# Mutating a minibinder against Immunity protein 8

The target is Immunity protein 8 from Bacteroidota: MEDLIERVWEHSQNNPEGFTLNLETLRPVKFGISVAYFETQNSHDKESLEKVISHALRHEKIVGGWLNYGNGKFYFDSVRIFKNSELEEAIEFAKDNEQLKIYDLTNLKEINIAKG

The starting binder is: QTEEEKAFEDLVELVNDLIKKKGVEALKKVAKKNPIYAKDYEIMIEEYEKTGGKPIDAESLPEIEKNEDKMKLMMRGVQKELDAQ

Predicted starting complex, target first:
């Protein structure tokens, strides 16, 4: 656990604009639609990263990081990756997890979630 | 299985969704709009027609090369046509 936390933390320092990392392979995730779990919202420090990694290990084993330009903080999420053909399922999962945005890794774009 | 191989399976699912929603003529349109990969889309069209209109099986198309840039560009071509009005 401590080694994995340090590996992900180091990865975030080397990728300050954002990343999506597979914890089993330690390689970037290149395709799909990334949707964050509700439980790991607002995780922006090293202490909260441990909780994010623990959650991810119990679920999809994927951690995302992103820079909030509004406040300058870097956030971590436990994420689920959907196939691009599963956009409707990704949107439903996002709504269930109160996410306002999801990220399309294949097309490198944010998708805004409509309320309702 | 590599990420690119998984992406190819997803590309085939997107193509099947396009055909289901807009017909095979939509995939022919994608091929015309994307000349670099037109032959790869044409291989998919031929497979669809050969089976009498069954959904395309990714495993029946081993000749299509599966590299990251190709998979991304081909998926974007299909998605663009899915999103077209």
């Amino acid at each position: 656990m401590e080694d994995l936390i340090e590996r992900v933390w180091e990865h975030s320092q080397n990728n300050p604009e954002g990343f999506t990392l597979n914890l089993e392979t330690l390689r970037p995730v290149k395709f799909g639609i990334s949707v964050a779990y509700f439980e790991t919202q607002n995780s922006h420090d090293k202490e909260s990263l441990e909780k994010v990694i623990s959650h991810a290990l119990r679920h999809e084993k994927i951690v995302g990081g992103w820079l909030n330009y509004g406040n300058g903080k870097f956030y971590f999420d436990s994420v689920r990756i959907f196939k691009n053909s599963e956009l409707e399922e990704a949107i439903e999962f996002a709504k269930d997890n109160e996410q306002l945005k999801i990220y399309d890794l294949t097309n490198l774009k944010e998708i805004n979630i409509a309320k309702g | 299985q590599t990420e690119e191989e998984k992406a190819f399976e997803d590309l085939v699912e997107l193509v099947n969704d396009l055909i289901k929603k807009k017909g095979v003529e939509a995939l022919k349109k994608v091929a015309k709009k994307n000349p670099i990969y037109a032959k790869d889309y044409e291989i998919m069209i031929e497979e669809y027609e050969k089976t009498g209109g069954k959904p395309i099986d990714a495993e029946s198309l081993p000749e299509i090369e599966k590299n990251e840039d190709k998979m991304k560009l081909m998926m974007r071509g299909v998605q663009k046509e899915l999103d077209a009005q």

All structures and binding changes here come from a computational assessment of predicted interfaces, and none is measured.

## Mutant 1: aspartate 17 to leucine

Binder Asp17, in helix 1, makes no stable contact with the target. What's the likely effect of changing it to leucine?

Prediction: Likely a gain in binding over the starting design.

Leu17 has no stable contact either, so the contacts do not explain the gain. This mutant becomes the running best.

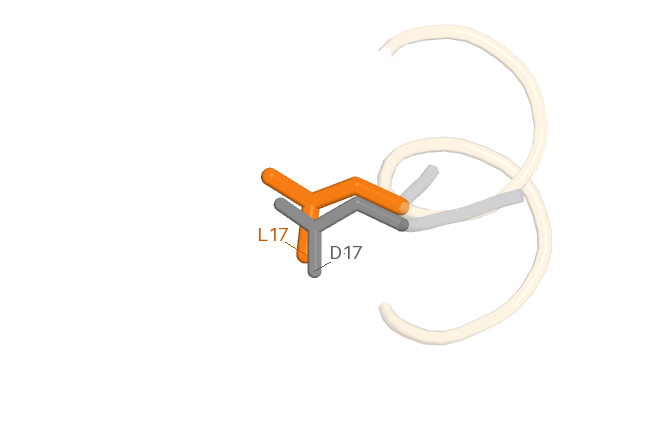
Aspartate 17 to leucine, with the old side chain gray and the new one orange; target residues, blue in close-ups, are too distant to appear here. In every panel, a dashed line is a polar contact in that particular model; the text goes by what most predictions agree on, which may be fewer bonds.

## Mutant 2: methionine 75 to glutamine

Binder Met75, in helix 4, rests against the target's Phe31, Asn84 and Thr106. How does a glutamine mutant compare with the running best?

Prediction: It probably underperforms by a wide margin.

The binder can no longer be placed reliably on the target. A polar amide is presumably a poor substitute for methionine's flexible, hydrophobic chain beside an aromatic ring. Met75 stays.

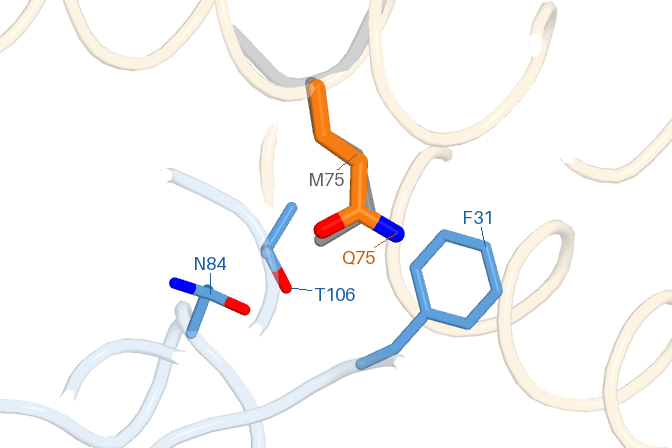
Methionine 75 to glutamine, with target Phe31, Asn84 and Thr106.

## Mutant 3: glutamate 13 to aspartate

Binder Glu13, in helix 1, forms a salt bridge with target Lys83 and a hydrogen bond with target Ser85. What does aspartate here do to affinity?

Prediction: It raises the modelled affinity.

Asp13 keeps the salt bridge and gives up the hydrogen bond. The shorter side chain may hold its charge near the lysine with less flexibility to lose on binding. The mutation is carried forward.

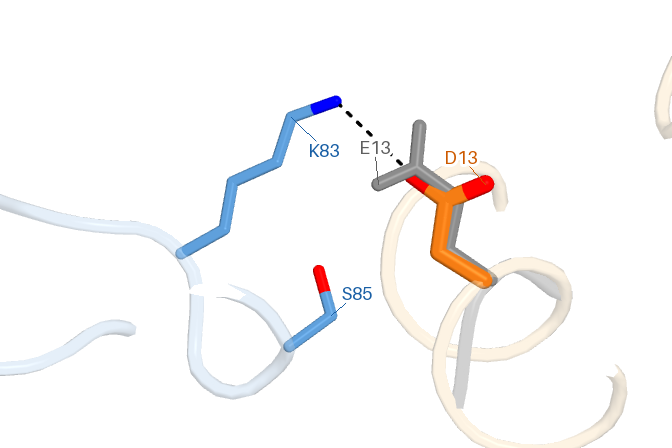
Glutamate 13 to aspartate, with target Lys83 and Ser85.

## Mutant 4: aspartate 10 to leucine

Binder Asp10, in helix 1, lies against target Lys83 and Asn84. It hydrogen bonds to that loop's backbone at Asn84 and Ser85, and to the Ser85 side chain. How does predicted affinity change with leucine?

Prediction: It falls steeply.

No dependable binding arrangement emerges. Leucine's side chain cannot form hydrogen bonds, which probably leaves the loop's donors without a partner. Asp10 is retained.

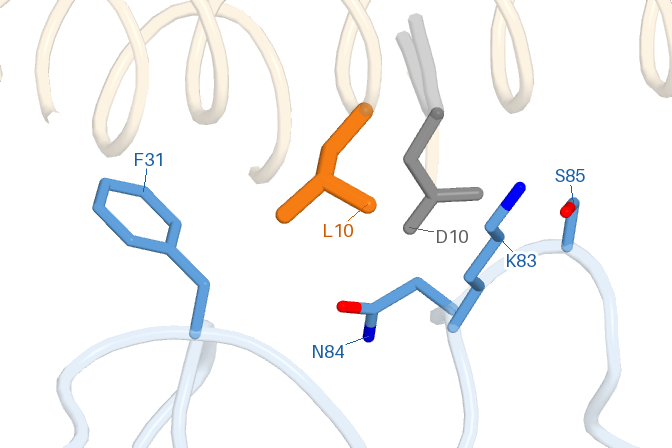
Aspartate 10 to leucine, with target Phe31, Lys83, Asn84 and Ser85.

## Mutant 5: aspartate 13 to leucine

Binder Asp13 pairs with the positive charge of target Lys83. Does leucine here compromise binding relative to the running best?

Prediction: Yes, expected binding suffers badly.

The binder's position on the target becomes uncertain. An uncharged side chain cannot keep the salt bridge, which may help hold helix 1 against this loop. Asp13 stays.

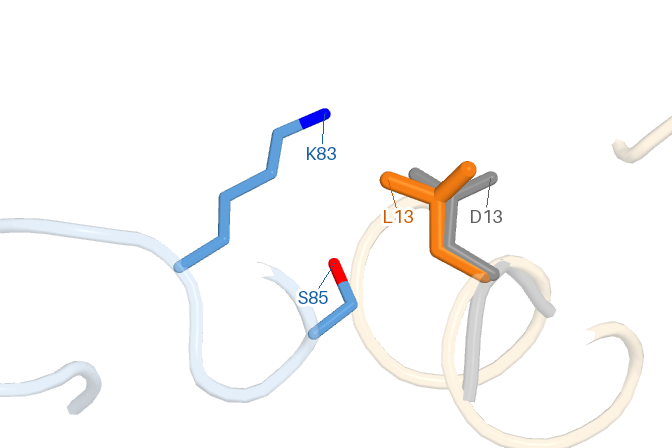
Aspartate 13 to leucine, laid onto the earlier design's pose, with target Lys83 and Ser85.

## Mutant 6: arginine 76 to asparagine

Binder Arg76, in helix 4, hydrogen bonds to the backbone of target Thr106. If you tried asparagine, what would you anticipate?

Prediction: A large decline in computed binding.

Asn76 bonds to target Asn107 instead, and binder Lys72 gains a hydrogen bond to the backbone of target Leu105. Meanwhile, binder Asp10 loses its bonds to target Ser85, and binder Met75 leaves target Asn84. The shorter reach may shift the binder at the expense of those contacts. Arg76 is kept.

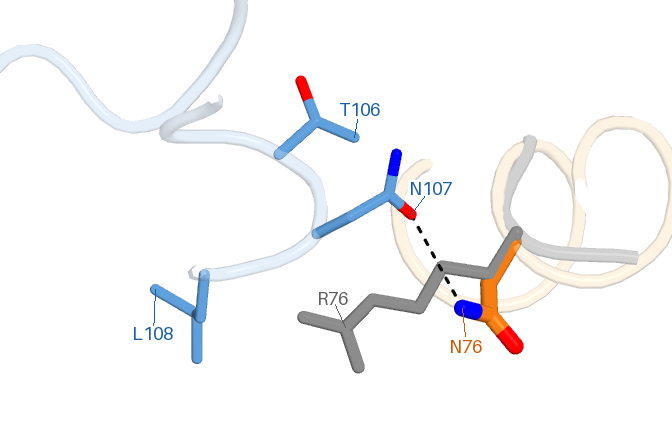
Arginine 76 to asparagine, with target Thr106, Asn107 and Leu108.

## Mutant 7: glutamate 4 to tyrosine

Binder Glu4, early in helix 1, has no lasting target contact in the running best. What's the likely effect of tyrosine?

Prediction: Likely a loss in binding.

Tyr4 reaches target Phe31, but binder Leu14 loses contact with target Asn84. Accommodating the ring may tilt the helix, so that a new contact costs an established one. Glu4 remains.

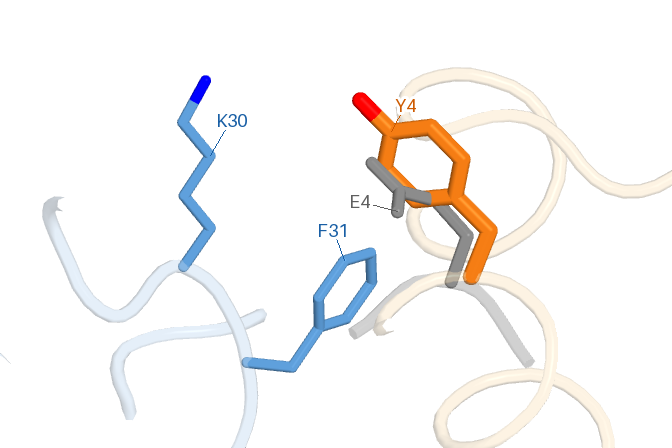
Glutamate 4 to tyrosine, with target Lys30 and Phe31.

## Mutant 8: aspartate 10 to glutamate

Binder Asp10 sits against target Lys83 and Asn84 and hydrogen bonds to target Asn84 and Ser85. How does a glutamate mutant compare with the running best?

Prediction: It probably performs far worse.

The complex has no reliable modelled arrangement. Glutamate preserves the charge but adds a methylene group, suggesting that this spot beside the target's backbone is sensitive to length. Asp10 stays.

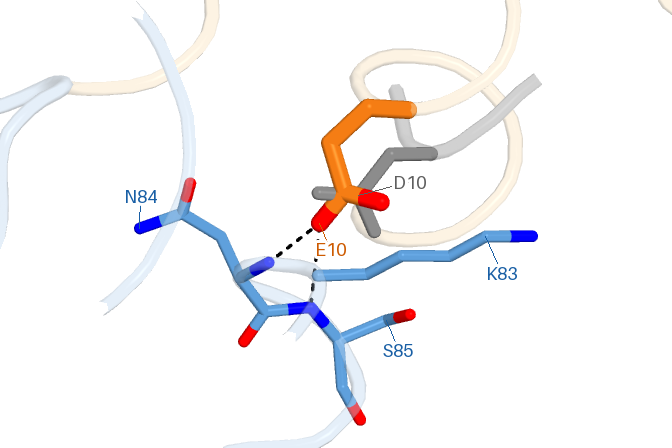
Aspartate 10 to glutamate, with target Lys83, Asn84 and Ser85.

## Mutant 9: lysine 72 to valine

Binder Lys72, in helix 4, lies against target Lys30 and Phe31. What does valine here do to affinity?

Prediction: It raises the modelled affinity greatly.

Val72 touches only target Phe31. Binder Lys6 and Asp10 now meet that ring too, and binder Leu17 reaches target Ser85. Asp10 gives up its packing against target Asn84 and its backbone hydrogen bonds to that loop.

A compact hydrophobic residue probably lets both helices close around the ring, while removing a positive charge beside target Lys30. Val72 joins Asp13 and Leu17 in the running best.

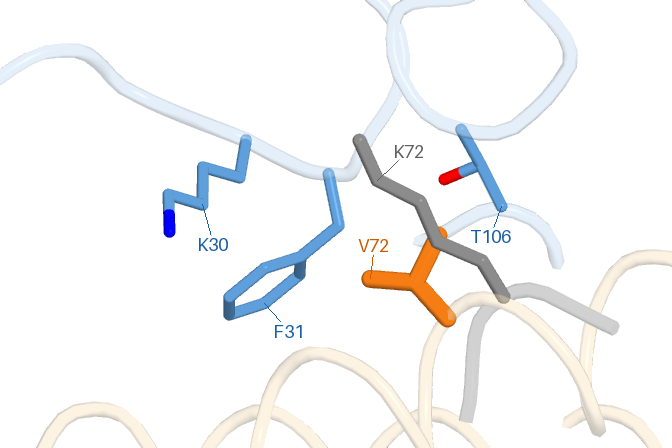
Lysine 72 to valine, with target Lys30, Phe31 and Thr106.

## Mutant 10: alanine 7 to serine

Binder Ala7, in helix 1, touches target Phe31. How does predicted affinity change with serine?

Prediction: It holds about steady.

Ser7 makes the same contact. Serine is apparently small enough to fit, though its hydroxyl finds no bonding partner on the target. The running best keeps Ala7.

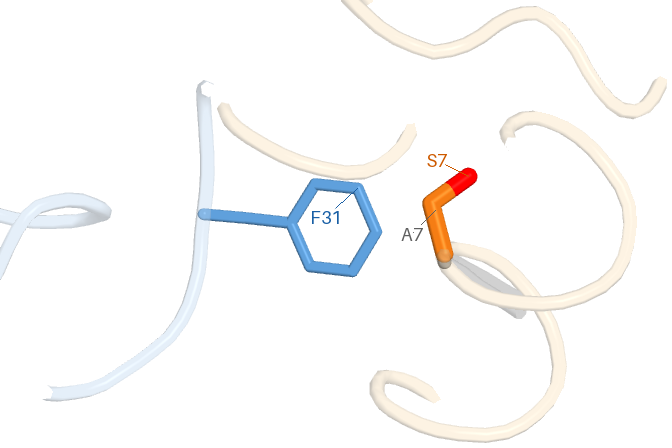
Alanine 7 to serine, with target Phe31.

## Mutant 11: glutamine 79 to asparagine

Binder Gln79, in helix 4, leans on target Asn107. Does asparagine here compromise binding relative to the running best?

Prediction: Yes, it is expected to weaken binding.

Asn79 still touches target Asn107, and binder Lys21 gains a salt bridge with target Glu88, but binder Met75 parts from target Thr106. The shorter amide may keep its contact only by disturbing nearby packing. Gln79 stays.

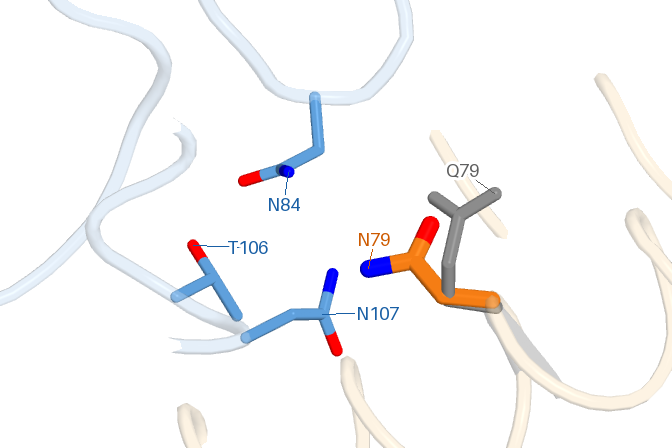
Glutamine 79 to asparagine, with target Asn84, Thr106 and Asn107.

## Mutant 12: alanine 7 to leucine

Binder Ala7 offers target Phe31 just a methyl group. If you tried leucine, what would you anticipate?

Prediction: A large decline in computed binding.

Leu7 still meets the ring, but binder Lys6 loses it, and binder Glu68 and Asp69 lose their packing and salt bridge, respectively, with target Lys30. The added bulk probably pries this region apart. New contacts from binder Lys21 to target Glu88 and binder Met75 to target Asn84 do not compensate. Ala7 remains.

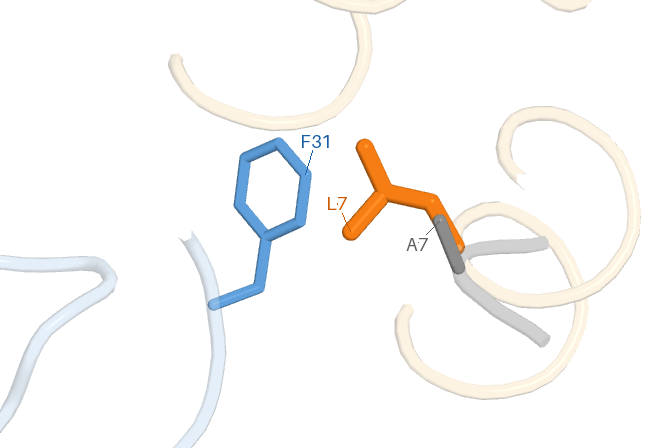
Alanine 7 to leucine, with target Phe31.

## Mutant 13: alanine 7 to tryptophan

Binder Ala7 shares target Phe31 with its helix neighbors Lys6 and Asp10. What's the likely effect of tryptophan?

Prediction: Likely a major loss in binding.

Trp7 and binder Met71 contact the ring, and binder Met75 reaches target Asn84. However, both helix neighbors lose the ring, and the salt bridge from binder Asp69 to target Lys30 breaks. As with leucine, crowding seems to outweigh the extra hydrophobic surface. Ala7 stays.

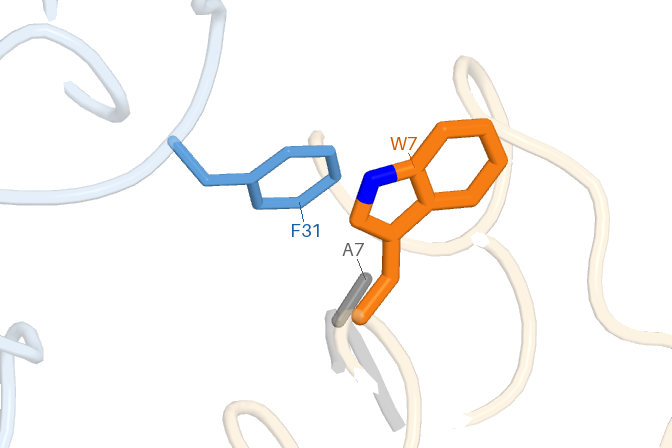
Alanine 7 to tryptophan, with target Phe31.

## Mutant 14: aspartate 13 to leucine, alongside Val72

With Val72 now in the binder, Asp13 still forms its salt bridge to target Lys83. How does leucine at position 13 compare with this running best?

Prediction: It probably underperforms.

Leu13 rests against the lysine without pairing with its charge, and binder Asp10 loses contact with target Phe31. The penalty is milder than in mutant 5, perhaps because Val72 steadies the interface elsewhere. Asp13 is retained.

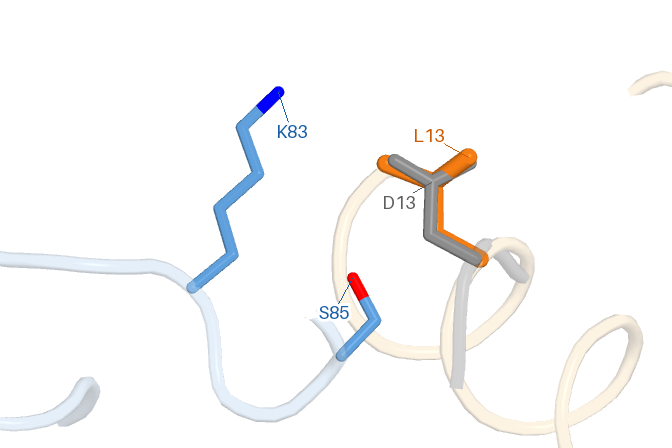
Aspartate 13 to leucine, with target Lys83 and Ser85.

## Mutant 15: aspartate 10 to asparagine

Binder Asp10 now nestles against target Phe31 and Lys83. What does asparagine here do to affinity?

Prediction: Nothing meaningful; modelled affinity holds steady.

Asn10 keeps both contacts and adds hydrogen bonds to the backbone and side chain of target Asn84, which may offset the lost charge. A short, polar side chain seems to be what matters, although leucine and glutamate were tried only before Val72 was present. Asp10 stays.

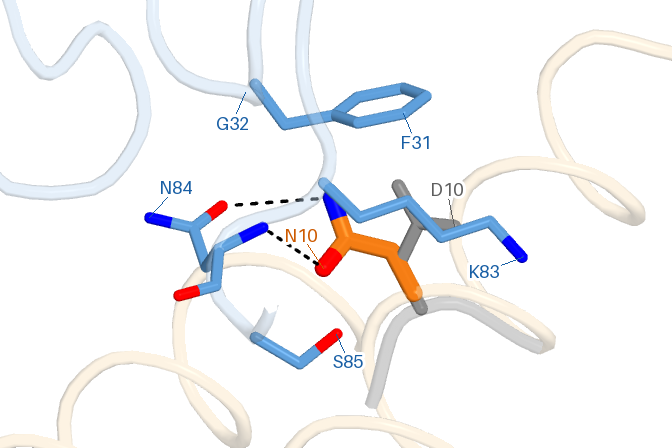
Aspartate 10 to asparagine, with target Phe31, Gly32, Lys83, Asn84 and Ser85.

## Mutant 16: lysine 6 to threonine

Binder Lys6, in helix 1, lies against target Phe31. How does predicted affinity change with threonine?

Prediction: It stays about the same.

Thr6 keeps the ring contact, so lysine's length and charge appear dispensable. Binder Glu3 gains packing and a salt bridge with target Arg27, without evident net benefit. Lys6 is kept.

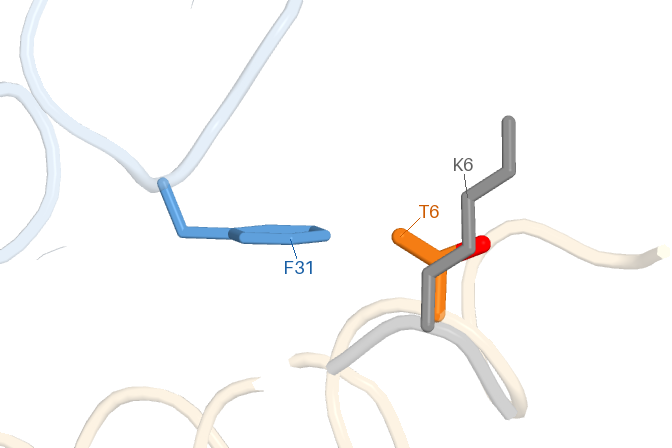
Lysine 6 to threonine, with target Phe31.

## Mutant 17: glutamine 79 to tyrosine

Binder Gln79 contacts target Asn107. Does tyrosine here compromise binding relative to the running best?

Prediction: Yes, expected binding is weaker.

Tyr79 touches the same residue, so the contacts leave the loss unexplained. Since asparagine also falls short, glutamine's reach and flexibility may suit this spot. Gln79 remains.

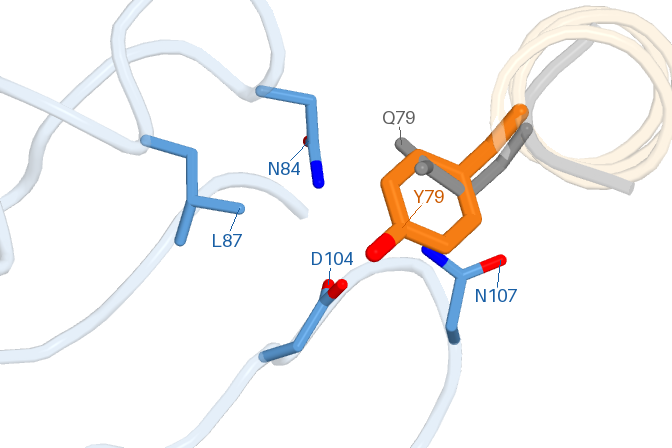
Glutamine 79 to tyrosine, with target Asn84, Leu87, Asp104 and Asn107.

## Mutant 18: asparagine 67 to aspartate

Binder Asn67 sits in a loop and has no persistent target contact. If you tried aspartate, what would you anticipate?

Prediction: Essentially no change in computed binding.

Asp67 also finds no partner, so the added charge probably lies too far from the target to matter. Asn67 stays.

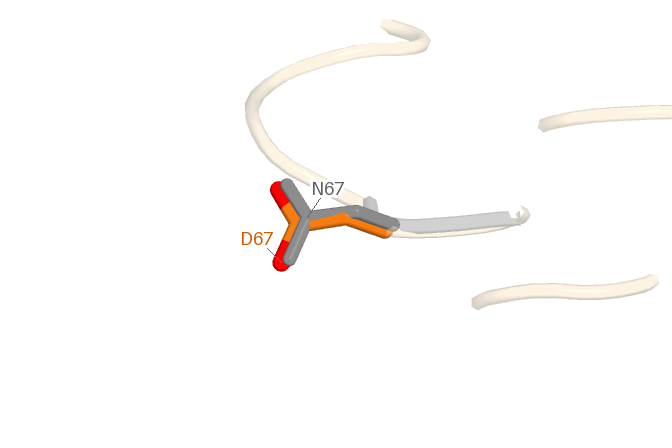
Asparagine 67 to aspartate, with no target residue near enough to be drawn.

## The design with Asp13, Leu17 and Val72

The best design overall is mutant 9, which combines glutamate 13 to aspartate, aspartate 17 to leucine and lysine 72 to valine. It is predicted to bind far better than the starting binder, and its interface is modelled with confidence.

Its sequence is: QTEEEKAFEDLVDLVNLLIKKKGVEALKKVAKKNPIYAKDYEIMIEEYEKTGGKPIDAESLPEIEKNEDKMVLMMRGVQKELDAQ

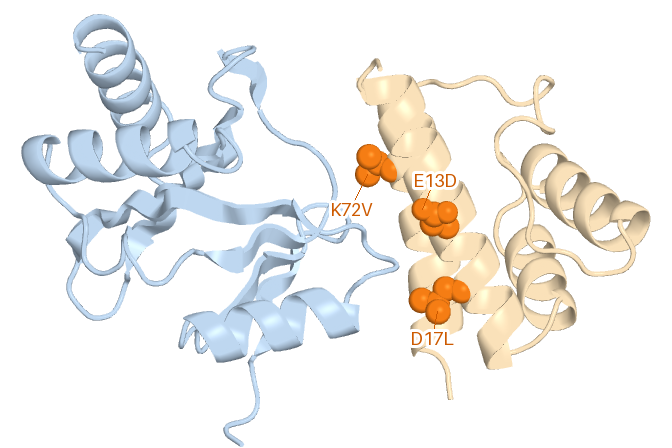
The whole final complex, with the target pale blue, the binder pale orange and the side chains that differ from the start as orange spheres.

## What this target wants from a binder

The predictions favor a close fit around target Phe31, supplied by binder positions 6, 7 and 10 in helix 1 and 68, 72 and 75 in helix 4. Position 7 does best small, as alanine or serine. Hydrophobic valine at 72 and methionine at 75 beat the polar alternatives tried, while position 6 accepts lysine or threonine. Nearby, binder Asp69 pairs with target Lys30.

Along the target loop from Lys83 to Ser85, the predictions favor short polar binder residues: aspartate or asparagine at 10, and aspartate at 13 for the salt bridge. Binder Leu14 and Leu17 add packing. At target Thr106 and Asn107, the longer polar side chains of binder Arg76 and Gln79 are preferred.

The binder changes to avoid, by these predictions, are bulk at 7, leucine at 10 or 13, glutamate at 10, glutamine at 75, shortening to asparagine at 76 or 79, and tyrosine at 4 or 79. Several of these gain a contact while losing others, so judge each mutation across the whole interface.